# Designing a minibinder against a Nocardiaceae acetyltransferase

The target is an acetyltransferase from Nocardiaceae, or possibly one domain of it.

Target sequence: MASLPSTDETVPGAEPTLRPCRGRTEWPTLVEIWRSAVEATHHFLTPDDIDFYQERIASTYLSAVSLTVATLDDVAVGFSGVAGSNLEMLFIDNAYRGRGVGTALLLTAMAEIPDLRVDVNEQNPQAVGFYEHHGFVTAARSDHDADGRPFPILHLRRADHRPIPR

The starting binder has 66 residues, arranged as three helices and a C-terminal tail: MTRDEILARFLRLYFWYRNALEDTDDPEEKARLQAEFDALMARMRERFRDDPPFFEKVMAMLYYLQ

The site combines helices, strands and loops. On the target's helical side are the aromatics Trp34, Phe52, Tyr53 and Tyr61, with Asp49 nearby. Its strands present Asn86, Glu88, Arg117 and Asp119, and its loops add His42, Phe44, Asp147 and Phe151. Each candidate mutates the running best, initially the starting binder, and is compared with it. All structures and outcomes here are computed, and none rests on a binding measurement.

## Candidate 1: Y64A

Y64A, in the binder's tail, ranks worse. Tyr64 lies against the target's Phe44 and hydrogen-bonds through its backbone to His42, whereas the alanine variant has no reliable predicted placement. Alanine still offers that backbone, so the missing ring is the likelier problem.

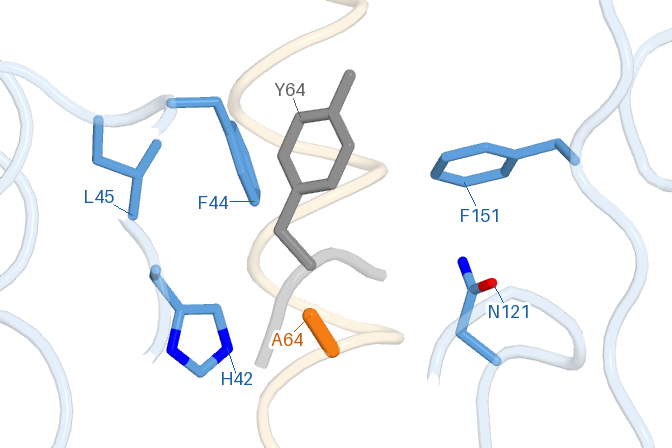
Y64A near the target's His42, Phe44 and Leu45, with the old side chain in gray, the new one in orange and target residues in blue. Here and below, any dashes link polar atoms that lie close in one sampled model; only those that persist from model to model count as bonds in the text.

## Candidate 2: L11R, R18N and N19D

Together, L11R, R18N and N19D in helix 1 are predicted to impair binding. In the running best, Leu11 grazes the target's Ile57, Thr60 and Tyr61, Arg18 forms salt bridges with its Glu88 and Asp119, and Asn19 hydrogen-bonds to Asn86 and the Ala83 backbone.

The variant's position on the target is uncertain. Removing a positive charge and adding a negative one beside an acidic patch is plausibly unfavorable, as is putting arginine near nonpolar side chains, but these effects cannot be separated.

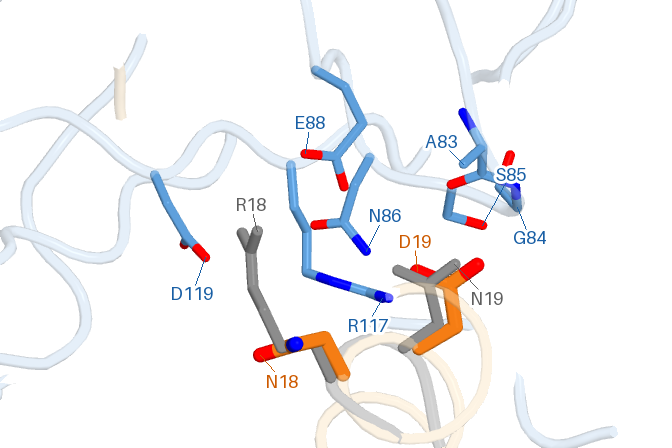
N19D and R18N near the target's Ala83, Asn86, Glu88 and Asp119, with the variant laid onto the earlier design's pose.

## Candidate 3: V58K

With V58K in helix 3, the design ranks worse. The binder's Val58 makes a hydrophobic contact with the target's Ile57, and the lysine variant does not settle into a trustworthy pose. A long, charged side chain probably fits this nonpolar spot poorly.

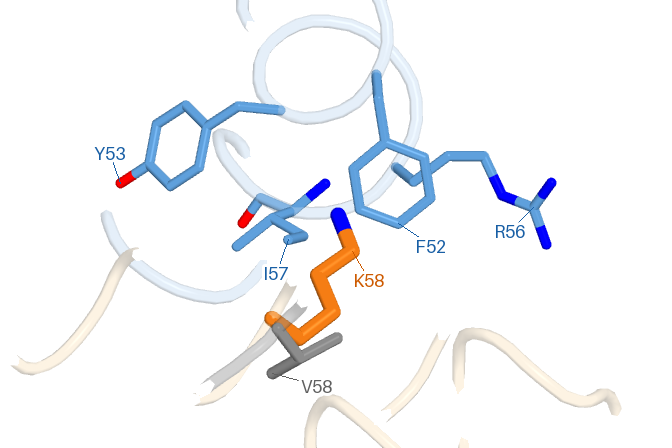
V58K near the target's Phe52, Tyr53 and Ile57, with the variant laid onto the earlier design's pose.

## Candidate 4: Y63E

The tail mutation Y63E is predicted to impair binding. Tyr63 rests against the target's Phe151, Pro152 and Ile153 and hydrogen-bonds to Asn121 and the Pro152 backbone. Glutamate yields no dependable model of the complex, perhaps because this largely hydrophobic surface cannot compensate a carboxylate for its lost water.

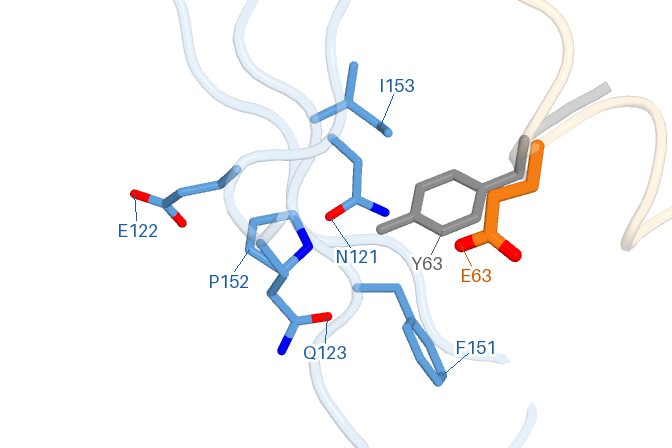
Y63E beside the target's Asn121, Phe151, Pro152 and Ile153.

## Candidate 5: E22R

E22R, in helix 1, ranks better and becomes the running best. Glu22 touches the target's Arg117 and hydrogen-bonds to His155, but also sits close to the like charge of Asp119. Arg22 hydrogen-bonds to the target's Asn86 instead and still lies along Arg117.

One like-charge pairing has replaced another. The trade may pay because arginines can stack together, and because the change removes an acid from beside Asp119. Elsewhere, the binder's Asp4 and Phe54 gain contacts with the target's Ser59 and Arg56, respectively.

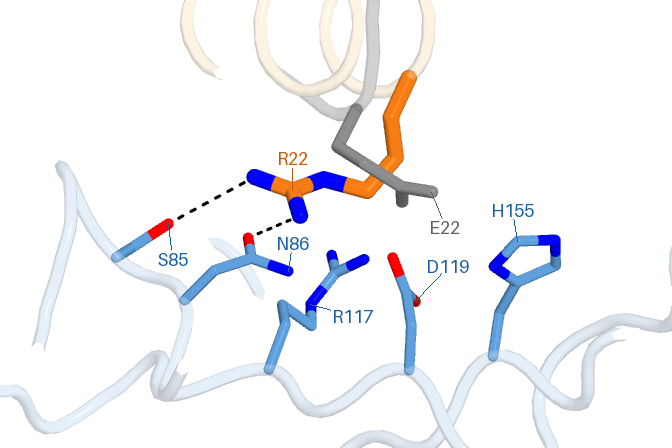
E22R among the target's Asn86, Arg117, Asp119 and His155.

## Candidate 6: R18K, F54T and Q66N

The combination of R18K, F54T and Q66N is predicted to improve binding, and all three mutations carry forward. In helix 1, Lys18 preserves the salt bridges to the target's Glu88 and Asp119. In helix 3, the smaller Thr54 still meets the target's Phe52 but gives up Arg56.

The terminal residue changes partners. Gln66 lies against the target's Asp119 and Val120, with a backbone hydrogen bond to Asn121, while the shorter Asn66 bonds to the Leu87 backbone and nestles against Met89 and Leu90. The binder's Tyr64 also loses its bond to His42. A better-seated tail is an attractive explanation, though no single mutation can be credited.

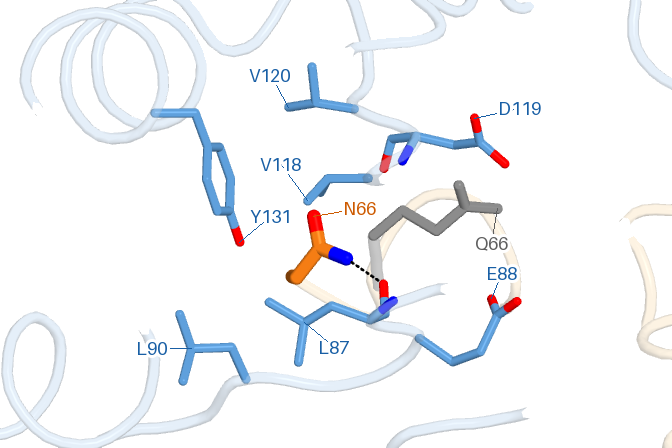
Q66N near the target's Leu87, Leu90, Asp119 and Val120, with the old binder laid onto the new pose.

## Candidate 7: D23G, M41A and K57A

Combining D23G, M41A and K57A gives a design that ranks far worse. In helix 1, Gly23 escapes Asp23's like-charge encounter with the target's Asp115 but makes no lasting contact. In helix 2, Ala41 no longer reaches the target's Asp147 as Met41 does.

In helix 3, Ala57 stays against the target's Phe52 and Tyr53 and adds Ile57, yet lacks Lys57's salt bridge to Asp49 and backbone hydrogen bond to Tyr53. That loss could be costly, as could a flexible glycine in a helix; this candidate cannot apportion the damage.

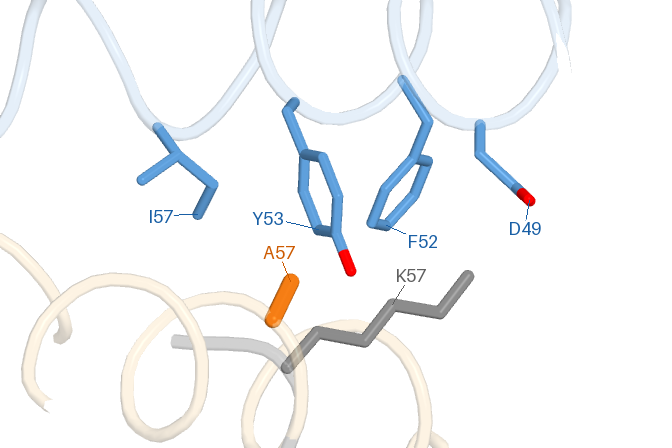
K57A beside the target's Asp49, Phe52, Tyr53 and Ile57.

## Candidate 8: Y64Q

Y64Q is predicted to impair binding greatly. The binder's Tyr64 now covers the target's Phe44 and Leu45. Glutamine keeps Phe44 and recovers the backbone hydrogen bond to His42, but loses Leu45, and the neighboring binder residue Leu65 loses its backbone pairing with the target's Leu90. Taken with Y64A, this suggests that a broad aromatic face helps hold the tail in place.

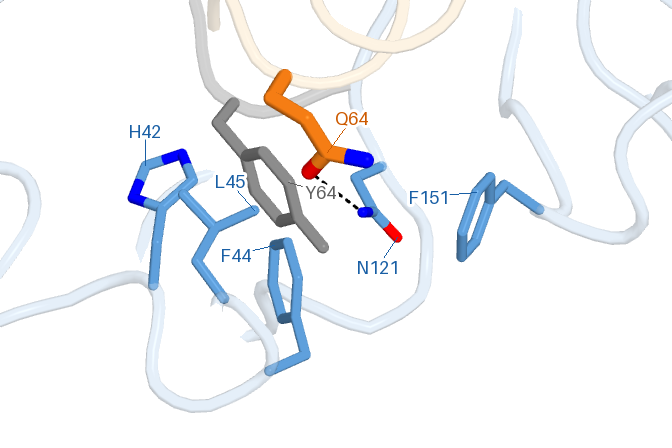
Y64Q near the target's His42, Phe44 and Leu45.

## Candidate 9: M61Q

Changing helix 3 with M61Q leaves the design ranking far worse. Met61 reaches among the target's Trp34, Tyr53 and Tyr61; glutamine retains the tyrosines but not the tryptophan. The side chains are similar in length, so polarity is the likely issue: a thioether suits aromatic surroundings, while an amide needs hydrogen-bond partners.

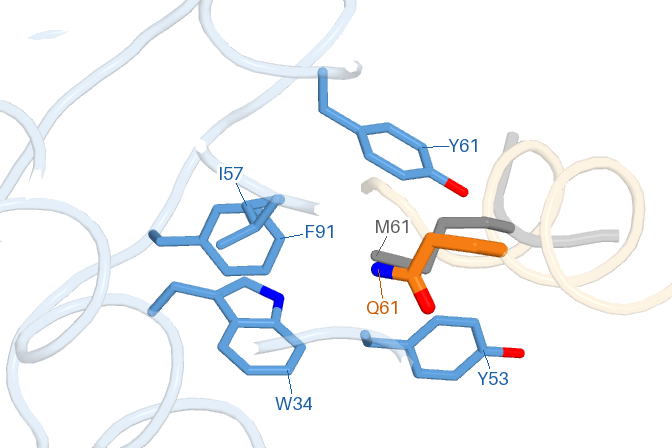
M61Q among the target's Trp34, Tyr53 and Tyr61.

## Candidate 10: M41L

M41L, in helix 2, ranks about the same, so the running best keeps methionine. Leucine makes no persistent contact with the target, which suggests that Met41's contact with the target's Asp147 contributes little.

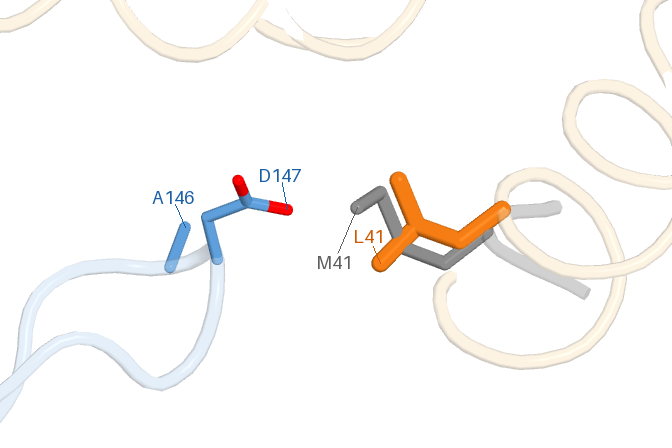
M41L opposite the target's Ala146 and Asp147.

## Candidate 11: R45E, L62P and N66P

A large impairment of binding is predicted for R45E, L62P and N66P together. Before the change, Arg45 in helix 2 forms a salt bridge with the target's Asp147, Leu62 in helix 3 brushes its Tyr61, and Asn66 bonds to the Leu87 backbone beside Met89 and Leu90.

The variant cannot be placed with confidence. Any of the mutations could contribute: glutamate reverses the charge facing an aspartate, proline can distort helix 3, and a terminal proline has no side-chain amide for hydrogen bonding.

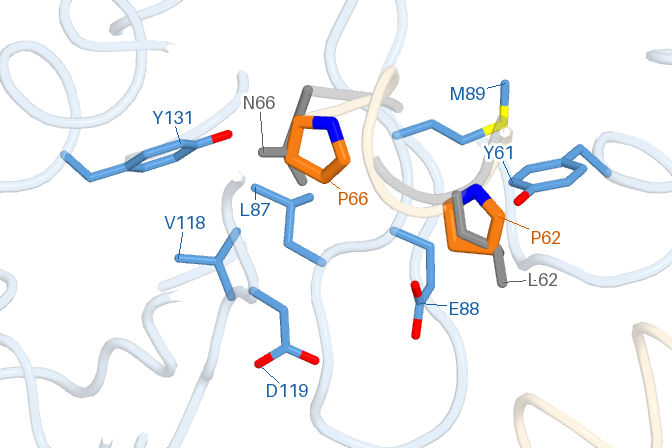
N66P and L62P near the target's Tyr61, Leu87, Glu88 and Met89.

## Candidate 12: Y63P

Y63P ranks far better and becomes the running best. By now Tyr63 contacts only the target's Phe151 and Ile153, and proline keeps just Phe151. Further away, the binder's Arg22 gains a salt bridge with the target's Asp119, and its Asn19 exchanges bonds to the Ala83 and Ser85 backbones for one to Glu88.

The local contacts alone do not explain the gain. Position 63 lies just past helix 3, where proline may preorganize the turn into the tail. Unlike the glutamate tried earlier, it also presents a nonpolar face to Phe151.

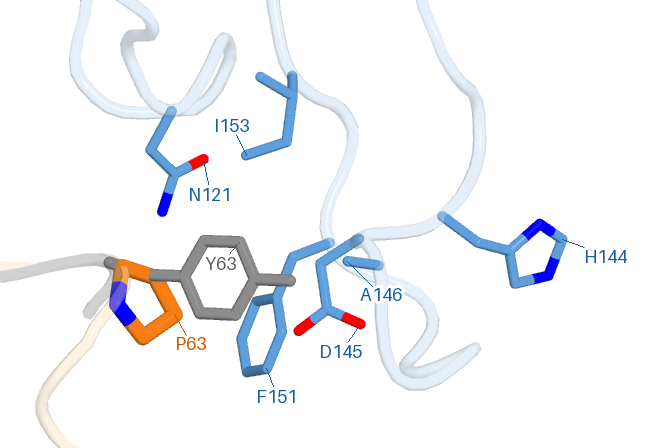
Y63P beside the target's Phe151 and Ile153.

## Candidate 13: L11A, M61K and P63L

With L11A, M61K and P63L, the design ranks far worse. In the running best, Leu11 meets the target's Thr60 and Tyr61, Met61 its Tyr53 and Tyr61, and Pro63 its Phe151. No convincing pose emerges for the variant. A charge at position 61 would fit the trouble seen with glutamine, but the smaller side chain at 11 and the freer backbone at 63 may matter too.

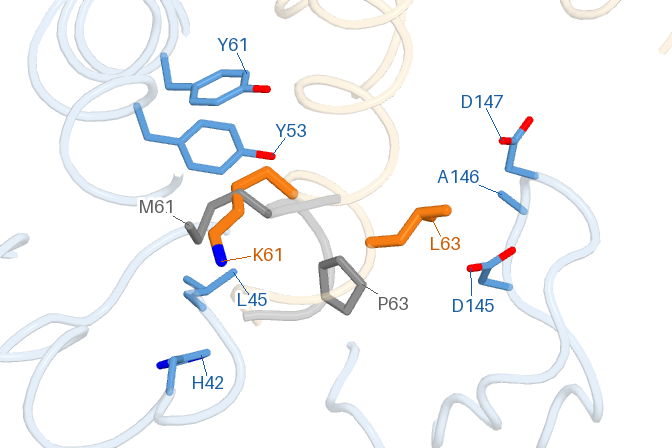
M61K and P63L near the target's Tyr53, Tyr61, Ala146 and Asp147.

## Candidate 14: M41I

M41I is predicted to impair binding severely. Where Met41 rests on the target's Asp147, isoleucine only skims Ala146 and Asp147, and the binder's Leu65 loses the target's Phe91. Since leucine gives up Asp147 without penalty, the weakened contact there is a poor explanation. Isoleucine's β-branch may instead disturb helix 2 or its fit within the binder.

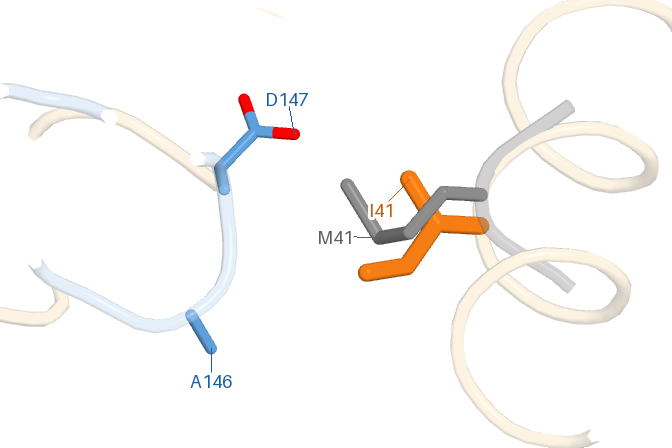
M41I opposite the target's Ala146 and Asp147.

## Candidate 15: R12N

R12N, in helix 1, leaves the ranking essentially unchanged and is not kept. Arg12 hydrogen-bonds to the backbone of the target's Ser63 and leans on Ala64, while asparagine merely grazes Ala64. These contacts appear dispensable.

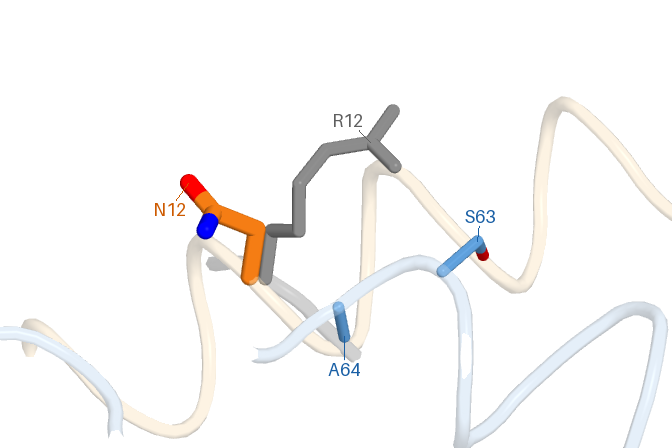
R12N near the target's Ser63 and Ala64.

## Candidate 16: K57Q

On its own, K57Q ranks far worse. Glutamine keeps the contact with the target's Phe52 but loses the Asp49 salt bridge and the interactions with Tyr53; the binder's Leu65 also slips off the target's Phe91. Lysine seems to serve twice here, laying its aliphatic chain against the rings while delivering a charge to Asp49. Neither glutamine nor the earlier alanine can do both.

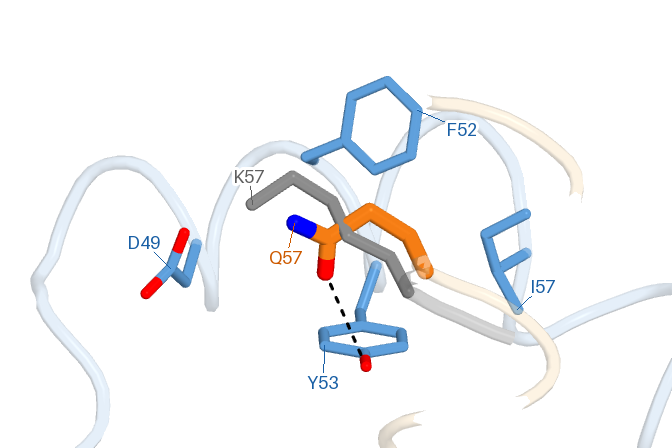
K57Q beside the target's Asp49, Phe52 and Tyr53.

## What this target wants from a binder

The overall best is candidate 12, carrying R18K, E22R, F54T, Y63P and Q66N. It ranks far better than the start, and its interface is predicted with confidence.

Its sequence: MTRDEILARFLRLYFWYKNALRDTDDPEEKARLQAEFDALMARMRERFRDDPPTFEKVMAMLPYLN

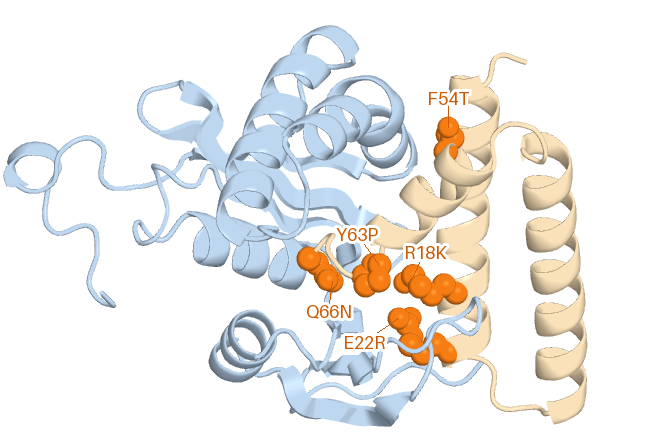
The whole final complex, with the target in pale blue, the binder in pale orange and side chains that differ from the start as orange spheres.

Along helix 1, the predictions favor positive side chains at binder positions 18 and 22, facing the target's Glu88 and Asp119, although position 18 was never changed alone. Along helix 3, they favor lysine at 57 for the target's Asp49, and nonpolar Val58 and Met61 against its Ile57, Tyr53 and Tyr61.

In the tail, they favor proline at 63 beside the target's Phe151 and tyrosine at 64 against its Phe44. Leu65 and Asn66 fasten the modelled chain end to the target's strands, though neither was tested in isolation. Position 12 tolerates asparagine, and position 41 leucine.

The predictions argue against a charge at 58, an acid at 63, a polar side chain at 61, isoleucine at 41, and giving up either the charge at 57 or the ring at 64.